The target is a DUF5678 domain-containing protein from Chloroflexota.

Target sequence: MVMQLAVNELTVAQLEHVAREKNTTPQRLAEQAIREFLRSEARRTMQREMNTFFQLHARLLEDYSGQYVAIHQGKLVDHDSDQLALYQRVDRRYRNTPVLIKQVLANPEEEYTFRSPTLEGAS

Starting minibinder sequence: MKKIKIFKILFLGKDGKLYSMVAYIDGNKIDIELYEVDKKGKEKFVKELVLENPTEEEIEAVKDIADMPYPRLNSEIMSLLLKQ

The two are predicted to dock like this:
Amino acid sequence: MVMQLAVNELTVAQLEHVAREKNTTPQRLAEQAIREFLRSEARRTMQREMNTFFQLHARLLEDYSGQYVAIHQGKLVDHDSDQLALYQRVDRRYRNTPVLIKQVLANPEEEYTFRSPTLEGAS
Amino acid sequence: MKKIKIFKILFLGKDGKLYSMVAYIDGNKIDIELYEVDKKGKEKFVKELVLENPTEEEIEAVKDIADMPYPRLNSEIMSLLLKQ
Repeated sequence: MVMQLAVNELTVAQLEHVAREKNTTPQRLAEQAIREFLRSEARRTMQREMNTFFQLHARLLEDYSGQYVAIHQGKLVDHDSDQLALYQRVDRRYRNTPVLIKQVLANPEEEYTFRSPTLEGAS
Repeated sequence: MKKIKIFKILFLGKDGKLYSMVAYIDGNKIDIELYEVDKKGKEKFVKELVLENPTEEEIEAVKDIADMPYPRLNSEIMSLLLKQ
């Protein structure tokens, strides 16, 4: 499952220059750059789904409080009070596709560890 | 003592169970805690993996988990990290 990519000669020259400065190979640098690009795209997609969750939150809280919801492409696509069942369905239906799964709680950002600086950091 | 949480994500294991992975950074260490999650969301500790002076690939794997929250991908990456 190895893909070979044709790369323009000017781009190769730039890769060789940067790779030399970083003490790596152009191949490793290119792979790392592609990997980082793919992470960035996934991060952007998940941020959009999270924004959808925030926009829908008041309604979700009315209808599905305490349940888990799945958001995909800006839409609520599934929900379940059983988190395992929801993950199993999403895994089967949306393989290798970003889907936000989040519990509907009164505080939409409940899963974050800290929201503001804490004095308890000294304890 | 001053652990900084990097991420918390859930993924579906190959055994069909739901897991929660919590990762912290503590200086030059990455501390990864694995929990089994029941259908009510209750978490049971399974194991801890500490990456002292993580390799470049270990760092990239942690970044993948943090930024590509695909249930199957995270399970595959976690299997790789647990191969010690």

Nothing here is measured: the structures and the outcomes alike are computed predictions.

## Step 1: Gly41→Asn/Leu73→Ile

Binder Gly41, in strand 4, grazes target Tyr68 and Gln83, while loop residue Leu73 makes no lasting contact. With Gly41→Asn/Leu73→Ile, would the predicted complex be more or less stable?

Result: More stable, and this variant becomes the baseline. Asn41 hydrogen-bonds to target Tyr68, and binder Lys39 gains a salt bridge to target Asp82. The new amide plausibly helps, though Ile73, still out of contact, may contribute indirectly.

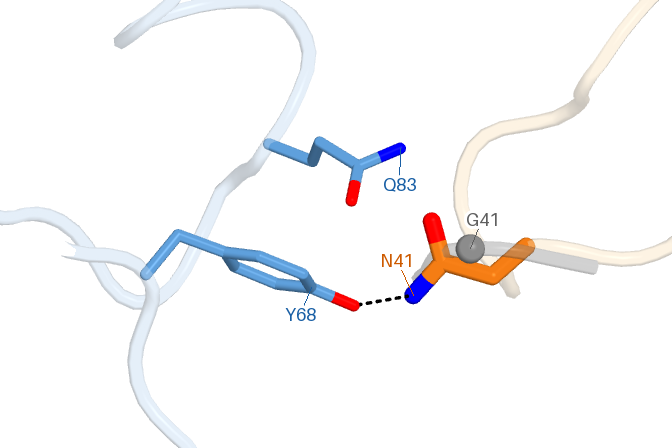
Gly41→Asn, with the old residue gray, the new one orange, and target Tyr68 and Gln83 blue. The close-ups each come from a single predicted structure, whose polar contacts are dashed; the description keeps to bonds found in a majority of the models.

## Step 2: Ile59→Met/Val62→Phe

In binder helix 1, Ile59 rests against target Leu119 and Val62 brushes it. Is Ile59→Met/Val62→Phe favourable or unfavourable for predicted binding?

Result: Strongly unfavourable, so the baseline stays. Neither new residue holds a target contact, and binder Pro69 loses its backbone hydrogen bond to target Val99. The longer or bulkier side chains may fit poorly here.

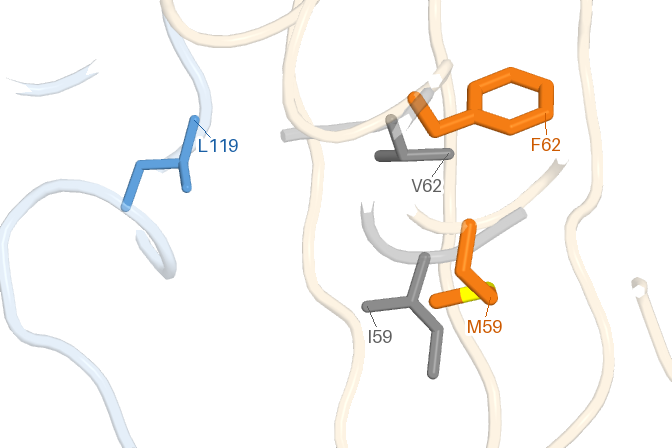
Ile59→Met/Val62→Phe beside target Leu119.

## Step 3: Arg72→Asp

Binder loop residue Arg72 forms a salt bridge with target Asp91 but lies near the similarly charged target Arg95. How does Arg72→Asp affect modelled binding?

Result: It suffers badly, and the baseline stands. The binder shifts, leaving Asp72 only skimming target Asn96, and the neighbouring loop loses contacts. Repulsion from Asp91 probably outweighs any attraction to Arg95.

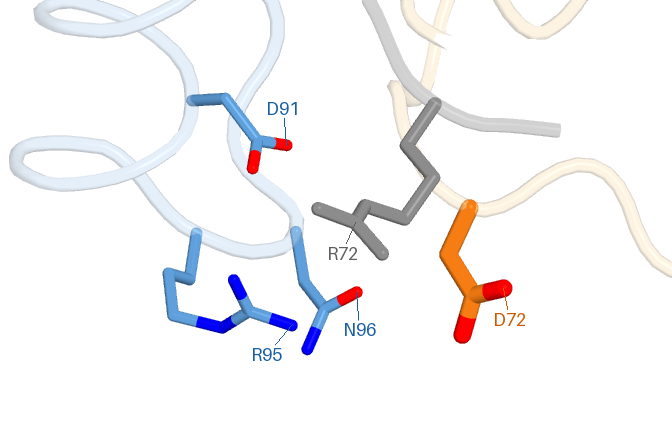
Arg72→Asp with target Asp91, Arg95 and Asn96.

## Step 4: Ile25→Leu/Ala61→Tyr

Binder Ile25, in strand 2, lightly contacts target Leu119, and Ala61, in helix 1, grazes target Arg35. Does predicted binding drop with Ile25→Leu/Ala61→Tyr?

Result: Yes, it drops, and the pair is discarded. Leu25 has no lasting contact, and Tyr61 still only grazes Arg35. These small contact changes do not explain the loss.

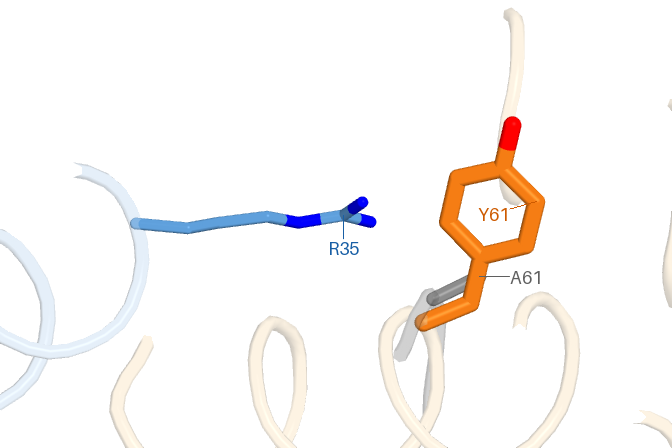
Ala61→Tyr beside target Arg35.

## Step 5: Asp64→Ser

Asp64, in binder helix 1, forms salt bridges with target Arg35 and Arg39. Is computed binding preserved, improved or reduced following Asp64→Ser?

Result: Greatly reduced, so Asp64 stays. Ser64 merely brushes Arg39, the binder moves, and its Glu57 and Lys39 lose salt bridges too. A neutral hydroxyl apparently cannot replace a carboxylate placed to engage both arginines.

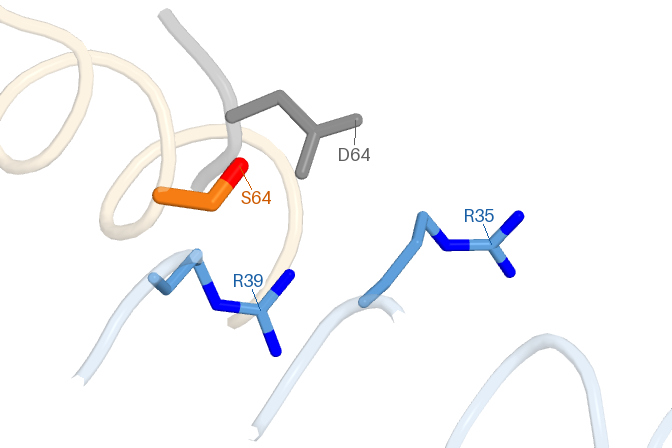
Asp64→Ser with target Arg35 and Arg39.

## Step 6: Pro71→Thr

Binder loop residue Pro71 lies against target Tyr87, Val90 and Asp91. Is Pro71→Thr expected to bind at least as well as the baseline?

Result: Yes, it surpasses the baseline and replaces it. Thr71 keeps those contacts and adds a hydrogen bond to Asp91, while the binder resettles with its Lys8 against target Tyr112. Threonine likely suits this site because it packs compactly and, unlike proline, can donate a hydrogen bond.

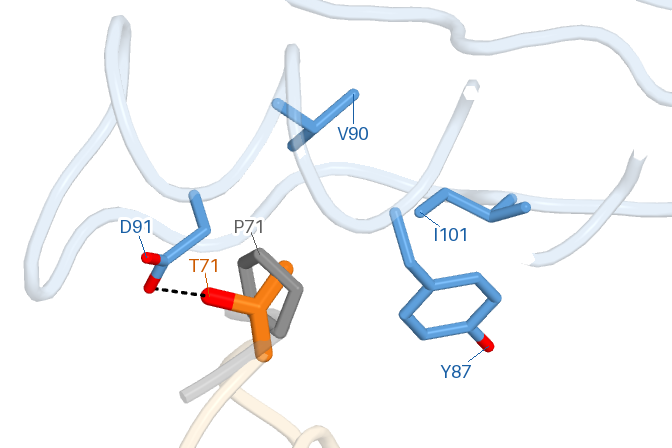
Pro71→Thr among target Tyr87, Val90, Asp91 and Ile101.

## Step 7: Leu12→Gln/Tyr70→Thr

Binder Leu12, in strand 1, sits against target Tyr87, Gln88 and Asp91, and binder loop residue Tyr70 covers target Asn96, Thr97 and Pro98. Would Leu12→Gln/Tyr70→Thr make the modelled complex more or less stable?

Result: Far less stable, and the baseline is unchanged. The binder cannot be placed reliably, so its new contacts are unknown. Losing hydrophobic and aromatic packing is a plausible cause, but either substitution could be responsible.

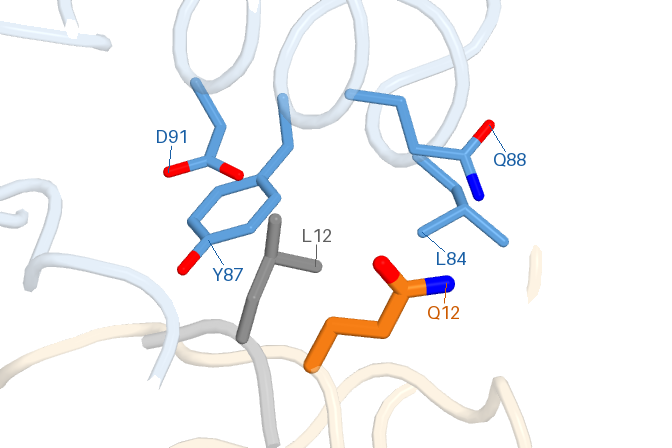
Leu12→Gln with target Leu84, Tyr87, Gln88 and Asp91.

## Step 8: Ala23→Gly

Ala23, in binder strand 2, has no persistent contact with the target. Is Ala23→Gly favourable or unfavourable for predicted binding?

Result: Neither; it looks neutral and is not adopted. Gly23 is also out of contact, so the missing methyl group presumably matters little to the interface.

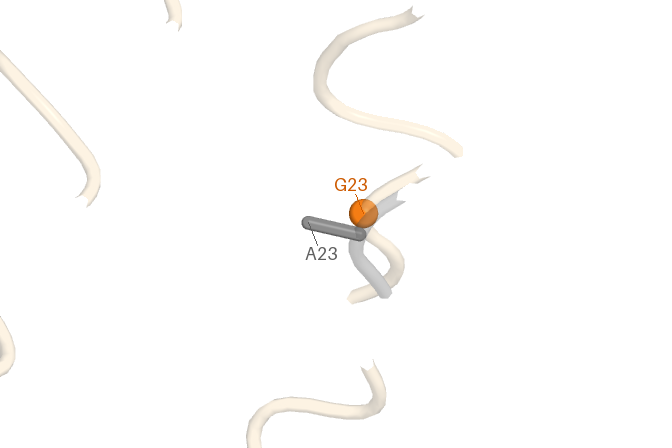
Ala23→Gly, with no target residue near enough to draw.

## Step 9: Glu56→Trp/Lys63→Asp

In binder helix 1, Glu56 forms a salt bridge with target Arg28, and Lys63 leans on target Arg39 despite their like charges. What does Glu56→Trp/Lys63→Asp do to computed binding?

Result: It suffers severely, so the baseline remains. Trp56 finds no stable partner and Asp63 hardly reaches Arg39. The binder shifts, and its Glu57 and Glu60 lose their salt bridges. Disrupting this charge network probably costs more than relieving repulsion gains, though neither substitution is tested alone.

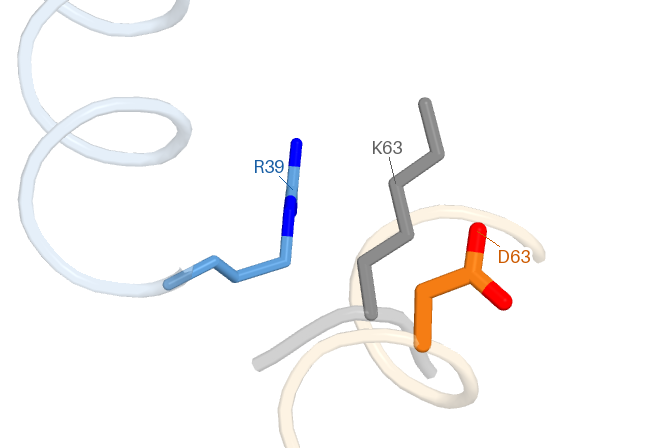
Lys63→Asp beside target Arg39.

## Step 10: Glu60→Ile

Glu60, in binder helix 1, makes a salt bridge to target Arg39. Does modelled binding drop with Glu60→Ile?

Result: Yes, it drops, and Glu60 is kept. Ile60 only skims target Arg35 and Arg39. Binder Pro69 regains contacts as the complex rearranges, but these seemingly fail to offset the loss of an acid facing the arginines.

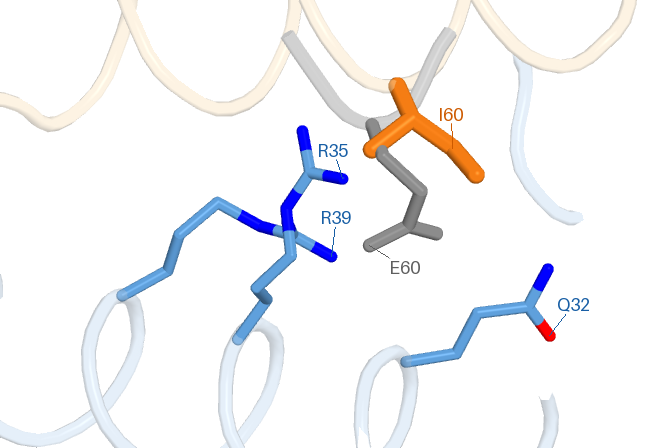
Glu60→Ile with target Gln32, Arg35 and Arg39.

## Step 11: Glu33→Lys/Asp64→Glu

Binder Glu33, in strand 3, has no regular target contact, whereas Asp64 bridges target Arg35 and Arg39. Is predicted binding preserved, improved or reduced after Glu33→Lys/Asp64→Glu?

Result: Reduced, and neither substitution is carried forward. In the shifted binder, Glu64 pairs only with Arg35, and Glu57 loses its bridge to that arginine. The longer acid may misplace the charge, although an indirect effect of Lys33, still out of contact, cannot be excluded.

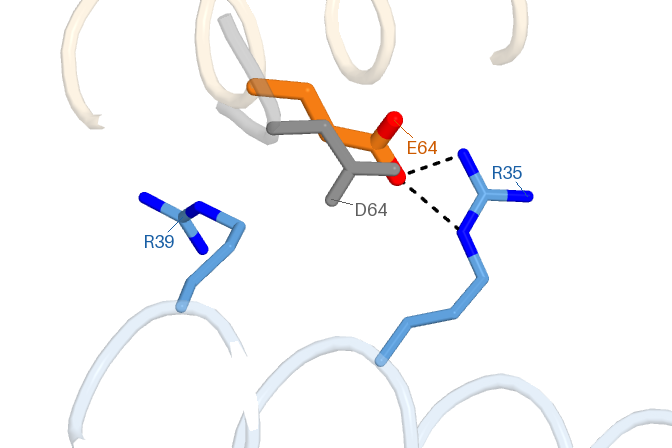
Asp64→Glu with target Arg35 and Arg39.

## Step 12: Lys5→Met/Glu60→Asp

Binder Lys5, in strand 1, brushes target Tyr112, and Glu60 pairs with target Arg39. Does Lys5→Met/Glu60→Asp at least equal the baseline in predicted binding?

Result: Yes, it roughly matches the baseline, without replacing it. The binder shifts, Met5 meets target Phe114, and Asp60 forms a salt bridge with target Arg28 while resting on Arg35. With several arginines nearby, a shorter acid here can apparently change partners.

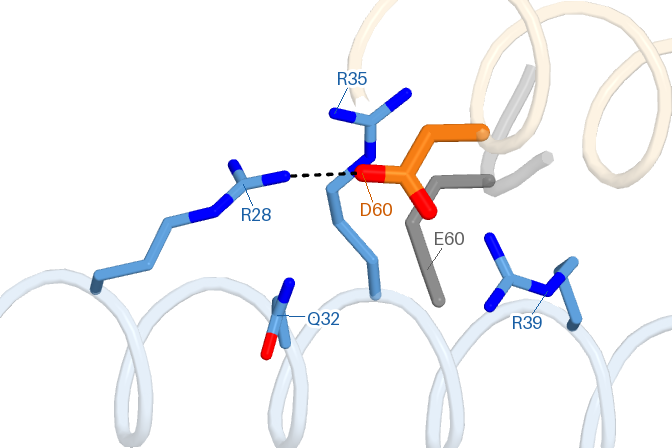
Glu60→Asp among target Arg28, Gln32, Arg35 and Arg39.

## Step 13: Lys8→Gln

Lys8, in binder strand 1, lies along target Tyr112. Would the computed complex be more or less stable with Lys8→Gln?

Result: About equally stable, so Lys8 remains. Gln8 keeps the Tyr112 contact, suggesting that packing matters more than charge at this position.

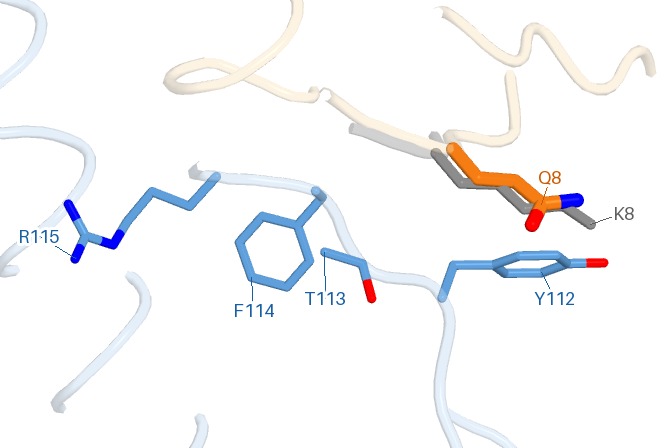
Lys8→Gln beside target Tyr112, Thr113, Phe114 and Arg115.

## Step 14: Ile25→Lys/Met68→Ser

Binder Ile25 now has no lasting target contact, and loop residue Met68 rests on target Ala42. Is Ile25→Lys/Met68→Ser favourable or unfavourable for modelled binding?

Result: Favourable, giving a new baseline. Lys25 just reaches target Ala122, and Ser68 holds no contact. The binder repositions, bringing its Ile6 and Lys63 against target Leu119 and its Pro69 against target Ala42. The gain may come from this altered fit, and cannot be assigned to either substitution alone.

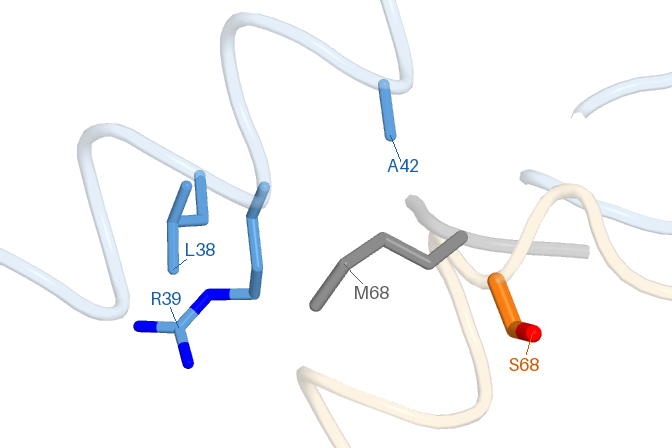
Met68→Ser with target Leu38, Arg39 and Ala42.

## Step 15: Lys5→Leu

In this baseline, binder Lys5 grazes target Ser116. How does Lys5→Leu affect predicted binding?

Result: It is essentially unaltered, and Lys5 stays. Leu5 settles against target Phe114, as methionine does in step 12, but this hydrophobic contact seems to bring little net benefit.

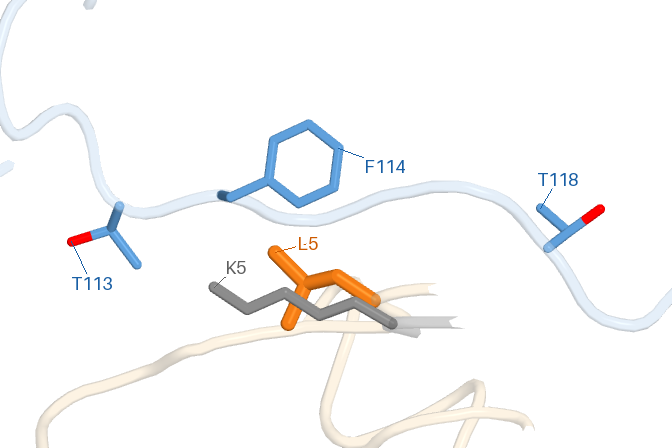
Lys5→Leu near target Thr113, Phe114 and Thr118.

## Step 16: Ile6→Ser/Arg72→Gln

Binder Ile6, in strand 1, contacts target Leu119, while Arg72 pairs with target Asp91 near Arg95. Does computed binding drop with Ile6→Ser/Arg72→Gln?

Result: No, it holds about steady, and the baseline is retained. Ser6 brushes target Ser116 and Pro117, and Gln72 hydrogen-bonds to Asp91. Elsewhere, binder Asn41 loses its bond to target Tyr68, while binder Lys39 gains a backbone bond to target Gln83. Taken with step 3, this suggests that position 72 needs a hydrogen-bond donor more than a positive charge.

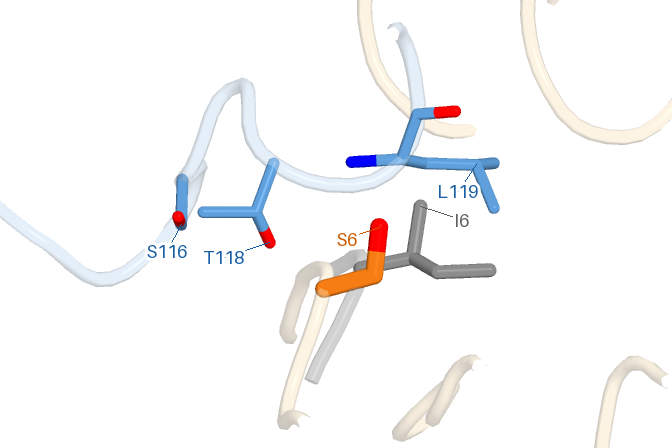
Ile6→Ser with target Ser116, Thr118 and Leu119.

## What the target wants

The best design comes from step 14 and carries Ile25→Lys/Gly41→Asn/Met68→Ser/Pro71→Thr/Leu73→Ile. It is predicted to bind far better than the start, with a confidently modelled interface.

Final sequence: MKKIKIFKILFLGKDGKLYSMVAYKDGNKIDIELYEVDKKNKEKFVKELVLENPTEEEIEAVKDIADSPYTRINSEIMSLLLKQ

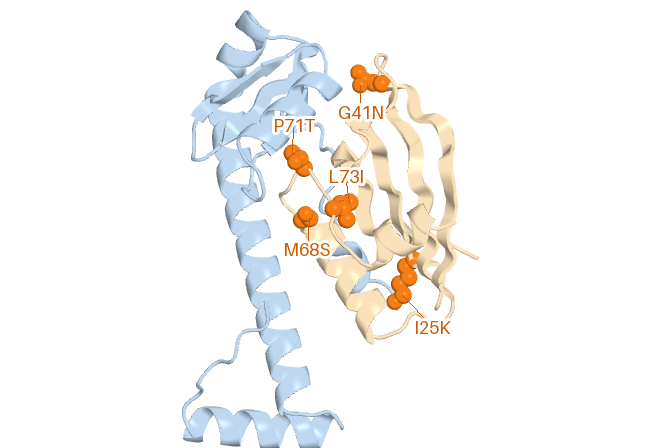
The final complex, with the target pale blue, the binder pale orange and the substituted side chains as orange spheres.

The predictions favour an acidic helix facing the target's arginines. Binder Glu56, Glu57, Glu60 and Asp67 pair with target Arg28, Arg35, Arg39 and Arg43 respectively, and binder Asp64 spans Arg35 and Arg39. Position 64 appears to prefer aspartate, whereas position 60 seems to accept either acid.

In the binder's loop, they favour hydrogen-bond donors facing target Asp91: threonine at 71, and arginine or perhaps glutamine at 72. Binder Pro69 and Tyr70 cover the target loop around Pro98, and binder Leu10, Leu12 and Leu18 supply hydrophobic packing along the target helix bearing Tyr87. An amide at binder position 41 may help by reaching target Tyr68 and Gln83, while binder positions 5, 8 and 23 tolerate the substitutions tried.

The predictions argue against an acid at binder position 72 and against removing the acids at 60 or 64. Paired substitutions also suggest caution about replacing Glu56, adding bulk at 59, 61 or 62, and exchanging Leu12 and Tyr70 for more polar residues.